Reshaping a minibinder against a fibronectin type-III domain protein

The target, a fibronectin type-III domain-containing protein from Oscillospiraceae: MLKPKDGYSFSSETVITVNGEKVSAPFVGGSMYIPAVKTITMPTLIAIDVVEINDVTVSFKDGDKPVFTGKVPDGANYAYRCEWWELDSKTGAMSTDFGNFYENRITAFEAGKTYHYGVYVTTYGDVGNVRYIFTPDTKLKINGEFVNYTRYEGDESDGSDSTMWVLTDLTMTPEESTPQKHSFLDWFINLFTKVVKWVIDFIGKVC

The starting binder, 80 residues long: MPRRVRGFRMRDDDGREIHLLKVLDEDGRLVFAILDAAPTPPDDPRIAMAFFDADGNVVASENRGIDDAVFEAAIARARR

Predicted structure:
């Protein structure tokens, strides 16, 4: 038995459609009983073949703070939400202020550590009669290069075709800080300082 | 051990589709939830997030433009 919501009413002349087909609604005991489904317009599903993330910063030195610059192409049928680097499943840095690493947040990258790139994108939901979806065959291209990825998805759930939260095989190992070399400039400054001191001392002696 | 991520579709009071993403640790415990407006046009920044401790209590959250009632319902859904 289905009753109309507040502010709505039914009559014997009401045409009810389900998936574009008319449905008869009998009256029982002075109430109209109709199928439990209001008219549902089913969108055409279109699989997203390739997700592109461009302008990702992938070069860091020892001690650098994380920098997040990734973006999707103009007019893409999916939206960038966040990106991150993670050292392990609990330690990372995310492009939001309070990502899932907030207790073990990376504030500076360390040379000798290898970090993996992750990204979260979503579809726009239904756009007119169309719904773009992610599928198991959806490819990921970062800075012009295809990468392999693992979806953080263990169980099927409602909406899994509209979100793509993935850890990629793109890695970054920060460069070691370049030690300050003894430079020709340092040598020259030292020599120049000695020469200037000698000249000053000599001038003080000449009268 | 990879974390699990589950996505859900919800609707706000205006009927706009909202994506709920919940992230679980390797033991199946809820770590955080993200709620995104859909469609997500470039100038619609509606997003909310909540982080959970080991007991399932919210320990940090941010809400930018999601109705409070919708955010509360999403948190309840994420805990199930």
């Amino acid at each position: 038995m289905l009753k109309p919501k507040d502010g709505y009413s039914f009559s014997s002349e009401t045409v009810i459609t389900v998936n574009g087909e008319k449905v008869s609604a009998p009256f029982v005991g002075g109430s109209m009983y109709i199928p439990a489904v209001k008219t549902i317009t089913m969108p055409t599903l279109i699989a997203i073949d390739v997700v592109e993330i461009n302008d990702v910063t992938v070069s860091f030195k020892d001690g650098d703070k994380p920098v997040f610059t990734g973006k999707v192409p103009d007019g893409a049928n999916y939206a960038y939400r966040c990106e991150w680097w993670e050292l392990d499943s609990k330690t990372g840095a995310m492009s939001t202020d309070f990502g899932n690493f907030y207790e073990n947040r990376i504030t500076a990258f360390e040379a000798g550590k290898t970090y993996h790139y992750g990204v979260y994108v979503t579809t726009y939901g239904d756009v007119g009669n169309v719904r773009y979806i992610f599928t198991p065959d959806t490819k990921l291209k970062i800075n012009g290069e295809f990468v392999n990825y693992t979806r953080y998805e263990g169980d099927e759930s409602d909406g899994s075709d509209s979100t793509m939260w993935v850890l990629t095989d793109l890695t970054m190992t920060p460069e070691e800080s370049t030690p300050q070399k003894h430079s020709f400039l340092d040598w020259f400054i030292n020599l120049f300082t000695k020469v200037v001191k000698w000249v000053i001392d000599f001038i003080g002696k000449v009268c | 051990m990879p974390r699990r991520v589950r996505g859900f579709r919800m609707r706000d009071d205006d009927g706009r589709e909202i994506h709920l993403l919940k992230v679980l640790d390797e033991d199946g415990r809820l770590v955080f939830a993200i709620l995104d407006a859909a469609p997500t046009p470039p100038d619609d920044p509606r997003i909310a997030m909540a982080f959970f401790d080991a007991d399932g209590n919210v320990v940090a959250s941010e809400n930018r433009g999601i109705d409070d009632a919708v955010f509360e319902a999403a948190i309840a859904r994420a805990r199930r």

The site on the target combines strands bearing Arg81, Tyr120 and Trp165 with an aromatic loop around Phe98, a loop around Tyr124, and an acidic stretch from Tyr152 to Ser162. All structures and binding effects here come from computer prediction, not laboratory testing. Each trial changes the current lead, initially the starting binder, and is compared with it.

1. What happens with Leu21 to Ala, Met49 to Glu and Ala60 to Glu? Predicted binding is about the same, so the starting design stays. Ala21 still touches the target's Tyr120 and Trp165. Glu49 hydrogen-bonds to the target's Thr96 and Phe98 backbone, and Glu60 reaches Phe98, but the cost of partly burying these charges may offset the gains.

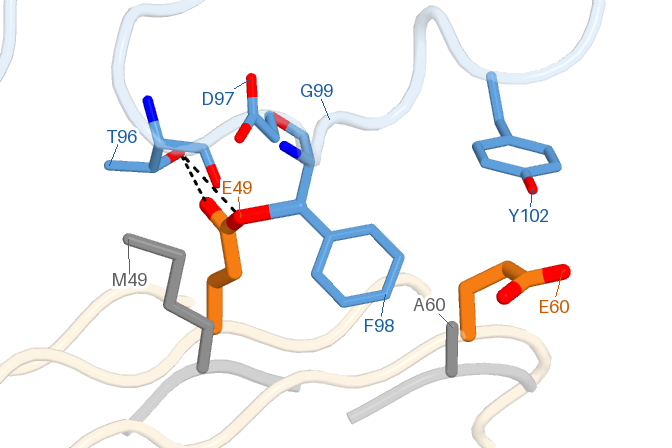
Met49 to Glu and Ala60 to Glu near the target's Thr96 and Phe98, with old side chains gray, new ones orange and target residues blue. Each close-up shows one of several predicted models, with close polar atoms joined by dashes; the description keeps to bonds found in a majority of the models.

2. How do Leu21 to Ile and Phe51 to Leu fare? The variant ranks higher and becomes the current lead. Ile21, on the second strand, keeps the target's Tyr120 and Trp165 as partners, while Leu51 retains Phe98 but leaves Gly99 and Asn100. The binder shifts, so a better overall fit may matter more than either residue's contacts.

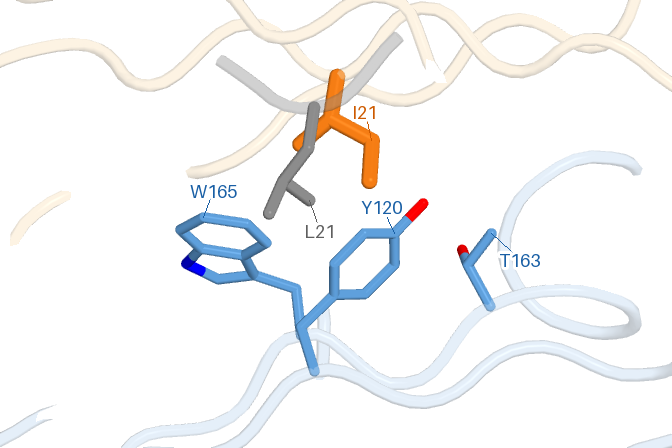
Leu21 to Ile beside the target's Tyr120 and Trp165.

3. What about Arg3 to Met, Glu17 to Arg and Pro39 to Gly? The predicted effect is strongly negative, and no reliable binding arrangement emerges. In the lead, Arg3 hydrogen-bonds to the target's Ser89, Glu17 pairs with Arg131, and Pro39 rests against Ala79 and Tyr124. Arg17 could turn attraction into repulsion, though any of the changes may contribute.

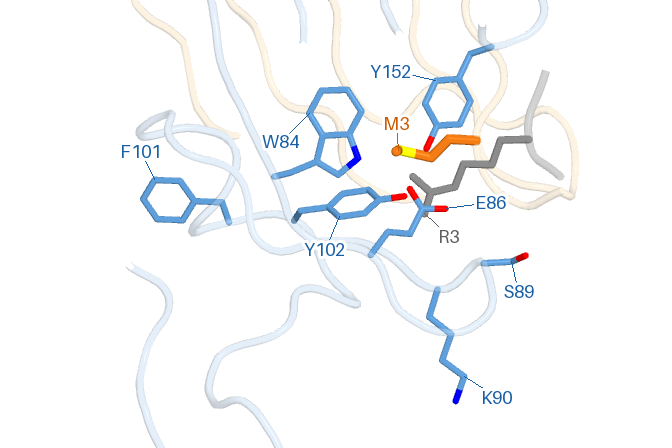
Arg3 to Met near the target's Glu86 and Ser89.

4. What follows from Phe32 to Ile and Ala38 to Met? Together they are expected to reduce affinity sharply. Position 32 trades the target's Phe101 for Tyr102, and Met38 reaches Thr122 and Tyr124. The binder moves and its Asp36 no longer lies against the target's Tyr120, suggesting that new local contacts come at the expense of the wider fit.

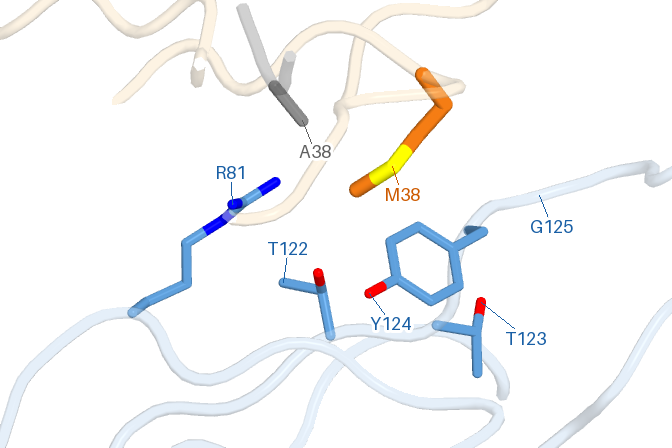
Ala38 to Met near the target's Thr122 and Tyr124, with the old binder laid onto the new pose.

5. How does the lead respond to Gly7 to Phe and Lys22 to Leu? This pair is predicted to weaken binding. Phe7, on the first strand, meets the target's Asp155, Thr163 and Trp165, while position 22 stays off the interface. The ring may be too bulky: the binder shifts, loosening its contacts with the target's Ser89 and Tyr120.

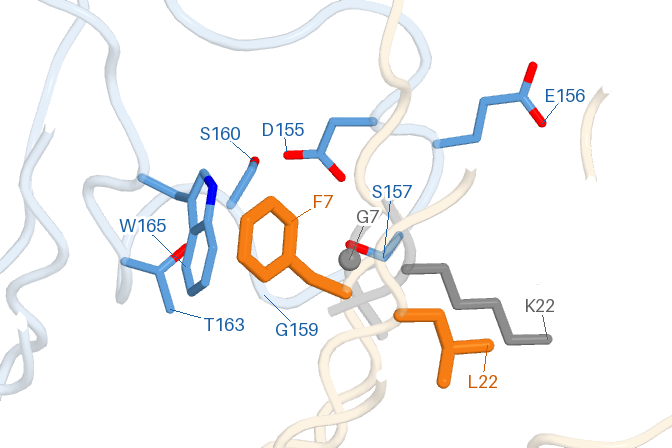
Gly7 to Phe and Lys22 to Leu, with the target's Asp155, Thr163 and Trp165.

6. And Gly7 to Thr, Ile21 to Ser and Val23 to Phe? These are expected to enhance affinity and are carried forward. Thr7 hydrogen-bonds along the target's Ser157, Gly159 and Ser160, a polar loop that plausibly suits a small hydroxyl side chain. Ser21 hydrogen-bonds to the target's Trp165, and Phe23 reaches Tyr152 and Trp165, where valine had no lasting contact. In the shifted pose, the binder's Met1 also settles against the target's Trp84, Met94 and Tyr102.

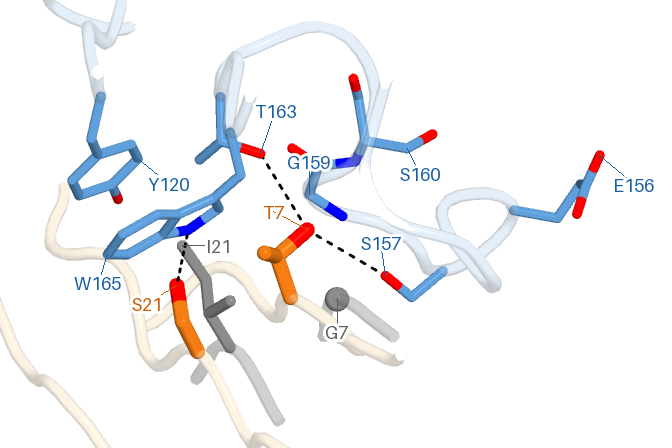
Gly7 to Thr and Ile21 to Ser near the target's Ser157, Gly159 and Trp165.

7. What do Arg3 to Val, Arg4 to Lys and Ile47 to Met do? The design ranks lower. Val3 gives up a salt bridge to the target's Glu86 and contacts with Tyr152 and Glu153. Lys4 slips off Glu153, and Met47 leaves Phe98. The binder's Met1 loses partners too, so a loosened N-terminus is a likely cause.

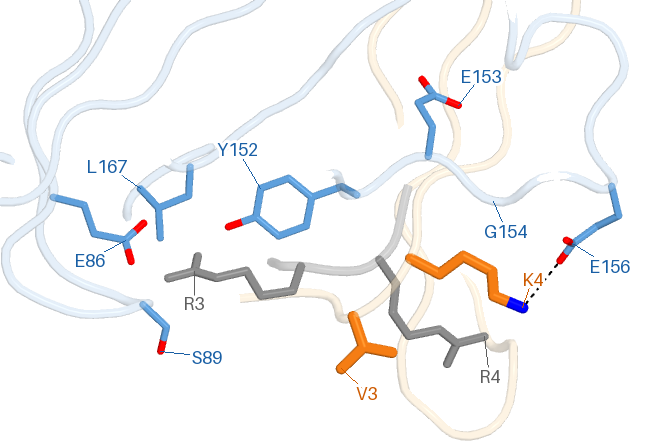
Arg3 to Val and Arg4 to Lys near the target's Glu86, Tyr152 and Glu153.

8. What comes of Phe8 to Tyr and Arg9 to Leu? Predicted binding is far weaker, with no dependable model of the complex. Phe8 only grazes the target, but Arg9 forms a salt bridge with the target's Asp161 and hydrogen-bonds to Asp158. Leucine offers these acidic residues no charge, making it the likelier cause.

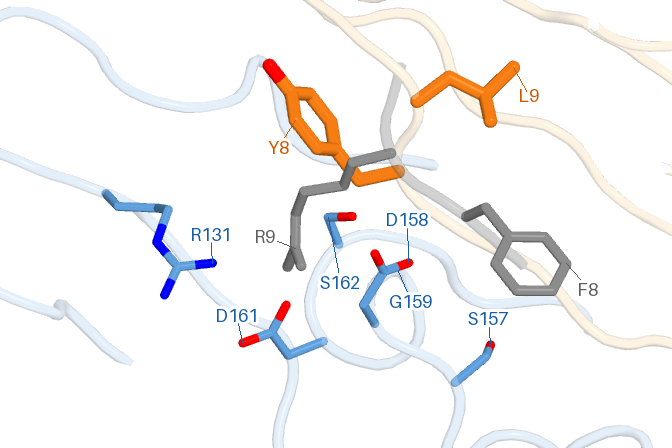
Arg9 to Leu and Phe8 to Tyr, laid onto the earlier pose near the target's Asp158 and Asp161.

9. How about Arg9 to Glu, Ala38 to Pro and Ala48 to Arg? The variant ranks far lower and cannot be placed with confidence. Glu9 could pair with the target's Arg131, but would also face Asp158 and Asp161. Proline constrains the binder loop beside the target's Tyr124, and Arg48 adds bulk near Phe98, so the cause is not isolated.

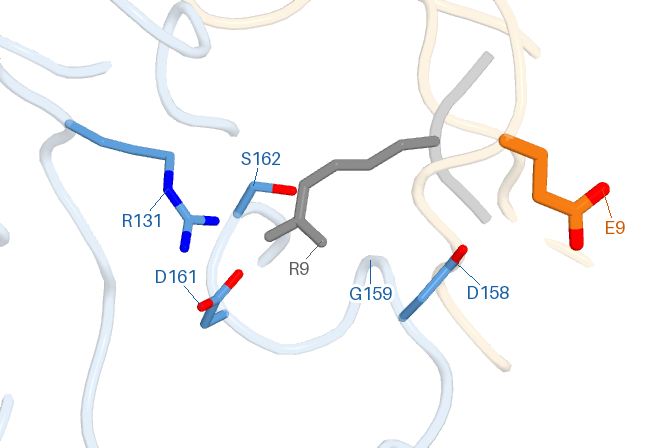
Arg9 to Glu, laid onto the earlier pose near the target's Arg131, Asp158 and Asp161.

10. What is the effect of Val5 to Glu and Arg64 to Ser? They are predicted to weaken binding greatly. Val5 lies against the target's Tyr152 and Trp165, with its backbone bonded to Glu153. Glu5 loses all of this, probably because a charge suits the aromatic patch poorly, and the binder shifts. Arg64 had only brushed the target's Asp97 and Phe98.

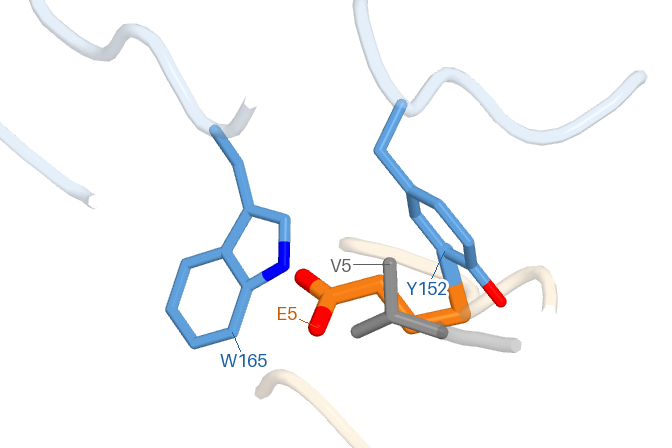
Val5 to Glu beside the target's Tyr152 and Trp165, with the old binder laid onto the new pose.

11. Where do Ala48 to Ile and Leu51 to Glu lead? The predicted effect is negative. Both fourth-strand positions are marginal contacts in the lead; Ile48 finds no partner, while Glu51 meets the target's Tyr102. A charge may be unwelcome by this aromatic loop, but the contacts explain little.

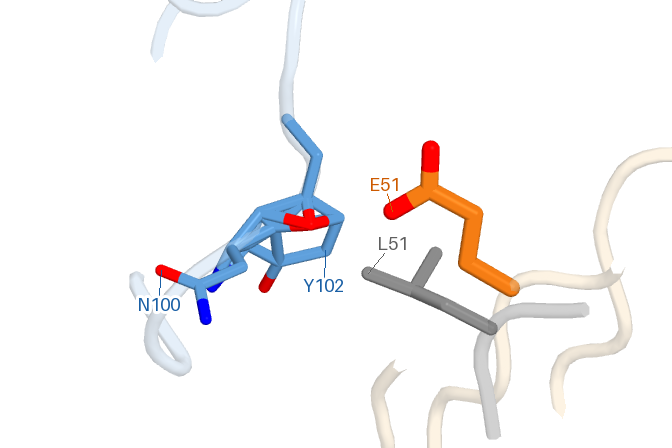
Leu51 to Glu near the target's Asn100 and Tyr102.

12. What happens with Pro39 to Gln and Ile47 to Met? The predicted effect is positive, giving a new current lead. Gln39 exchanges contact with the target's Tyr124 for a hydrogen bond to the Asp126 backbone, and the binder's neighboring backbone bonds to the target's Arg81. Flexible Met47 keeps Phe98 and adds Arg81 and Tyr120. It also appeared in trial 7, so its value may depend on the accompanying changes.

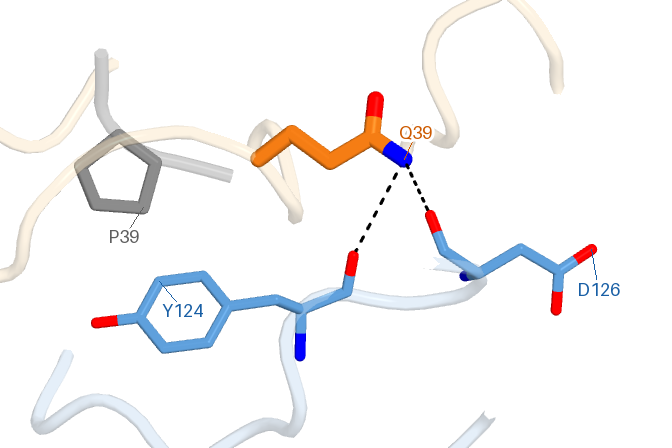
Pro39 to Gln near the target's Tyr124 and Asp126, with the old binder laid onto the new pose.

13. How do Arg3 to Asn, Arg6 to Trp and Arg9 to Gln fare? They are expected to reduce affinity severely, and no trustworthy pose remains. Arg6 is peripheral, but Arg3 and Arg9 form salt bridges to the target's Glu86 and Asp161. Neutral replacements remove positive charge that this acidic surface appears to favor.

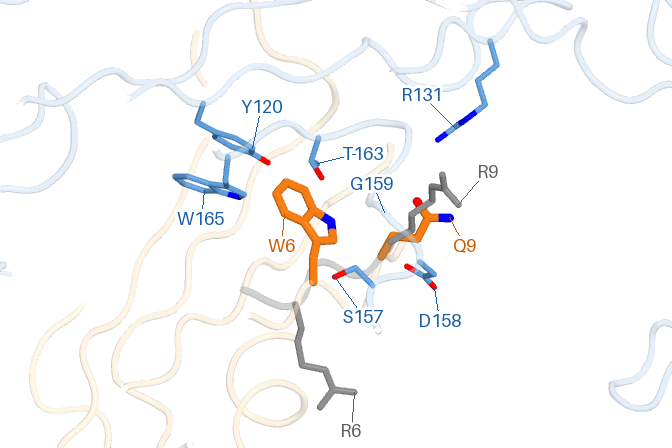
Arg9 to Gln and Arg6 to Trp, laid onto the earlier pose near the target's Ser157 and Asp158.

14. What about His19 to Tyr, Asp36 to Gln and Pro42 to Ile? The ranking is essentially unchanged, and the lead stays. Tyr19 adds hydrogen bonds to the target's Thr123 and Gly125. Gln36 forfeits the salt bridge to Arg81 and hydrogen bond to Tyr120, while Ile42 keeps Tyr80 but leaves Ala79. Gains and losses may cancel.

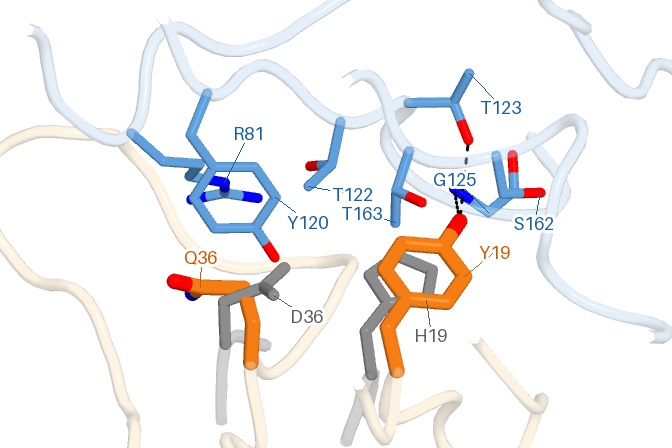
His19 to Tyr and Asp36 to Gln near the target's Arg81, Tyr120 and Thr123.

15. What follows from Ile34 to Phe, Thr40 to Ser and Met49 to Ser? The set is predicted to strengthen binding and joins the current lead. On the third strand, Ile34 touched only the target's Trp165; Phe34 also reaches Cys82, Phe98 and Tyr120, apparently filling a hydrophobic hollow. Ser49 draws back from Phe98 and Phe101, perhaps making room, and Ser40 hydrogen-bonds to Arg81.

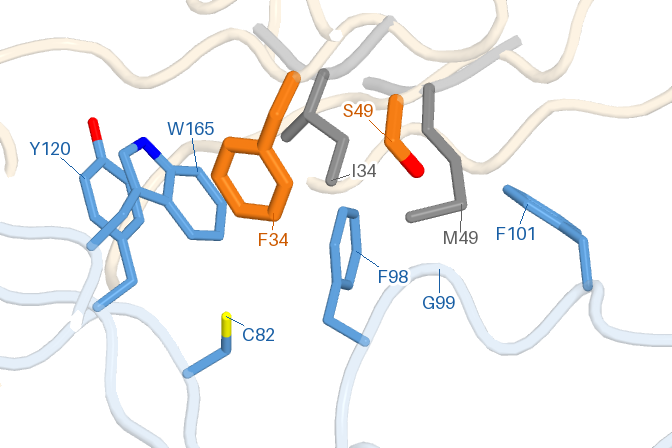
Ile34 to Phe and Met49 to Ser among the target's Cys82, Phe98, Tyr120 and Trp165.

16. And Pro2 to Lys with Val5 to Ile? The variant ranks lower. Ile5 keeps the target's Tyr152 and Trp165, but its backbone bonds move from Glu153 to Tyr152 and Gly154. Lys2 finds no partner, and the binder's Met1 leaves the target's Trp84, Met94 and Tyr152. Either change could be unseating the N-terminus.

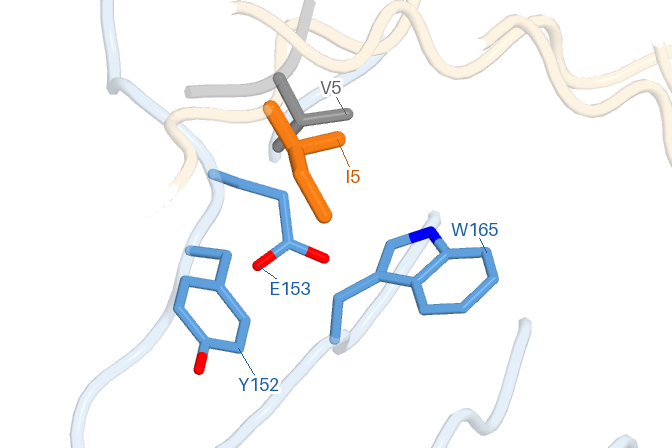
Val5 to Ile beside the target's Tyr152, Glu153 and Trp165.

17. What do Gln39 to Pro and Leu51 to Phe do? Restoring these starting residues is expected to reduce affinity. Pro39 regains the target's Tyr124 but loses the hydrogen bond to Asp126. Phe51 keeps Phe101 and adds Gly99, which seems not to compensate.

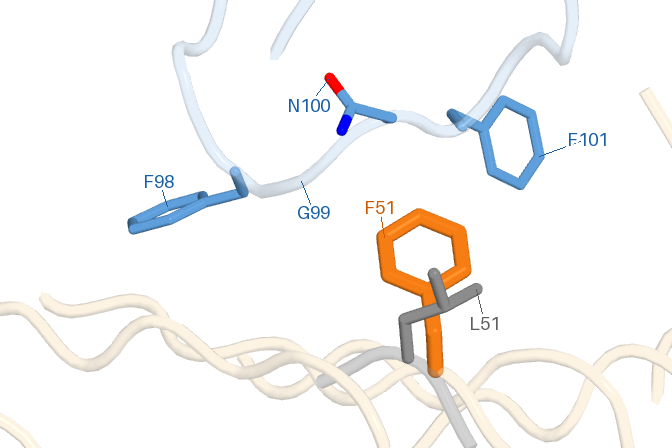
Leu51 to Phe near the target's Gly99 and Phe101.

18. How does the lead respond to Arg4 to Lys and Phe32 to Lys? Predicted affinity holds about level, so neither is kept. Position 4 remains a glancing contact. Lys32 still lies against the target's Phe101 and adds a hydrogen bond to the Asn100 backbone, suggesting that a long aliphatic chain can stand in for the ring.

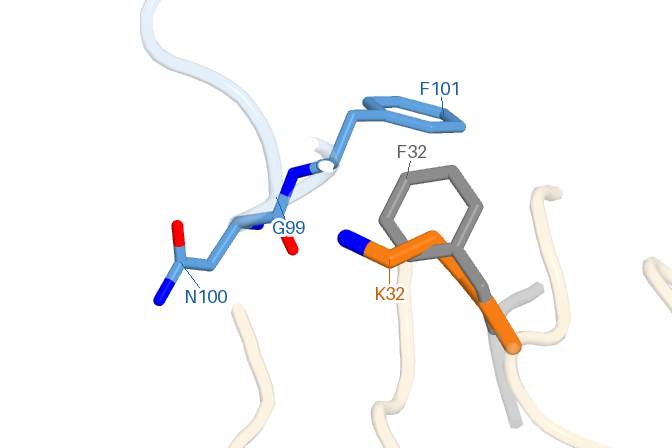
Phe32 to Lys near the target's Asn100 and Phe101.

The best design comes from trial 15 and also carries the changes from trials 2, 6 and 12. It ranks far above the start, with a confidently predicted interface.

Its sequence: MPRRVRTFRMRDDDGREIHLSKFLDEDGRLVFAFLDAAQSPPDDPRMASALFDADGNVVASENRGIDDAVFEAAIARARR

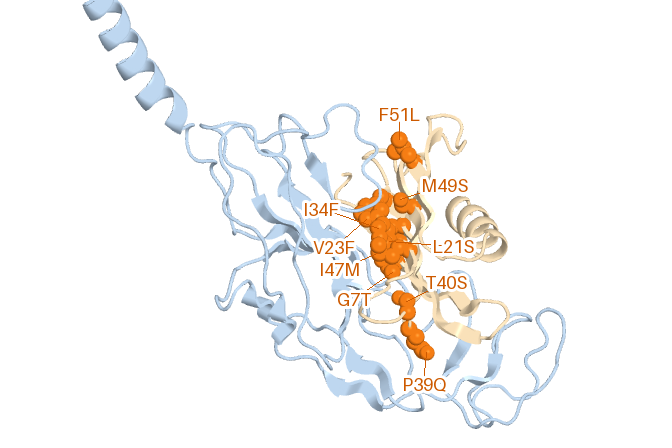
The final complex, with the target pale blue, the binder pale orange and side chains that differ from the start as orange spheres.

What does this target want? The predictions favor hydrophobic cover for its Tyr152, Trp165, Tyr120 and Phe98, supplied collectively by the binder's Met1, Val5, Phe23, Phe34 and Met47. They favor small hydroxyl side chains at binder positions 7 and 21, and arginines at 3 and 9 facing the target's Glu86 and Asp161. The binder's Asp36 and Ser40 engage the target's Arg81, Gln39 bonds to the Asp126 backbone, and leucine is preferred at 51.

The predictions argue against replacing Arg3 or Arg9, putting an acid at binder position 5 or 51, adding a large ring at 7, or dislodging Met1. Because every trial combines changes, these preferences are inferences, and extra contacts alone do not guarantee stronger predicted binding.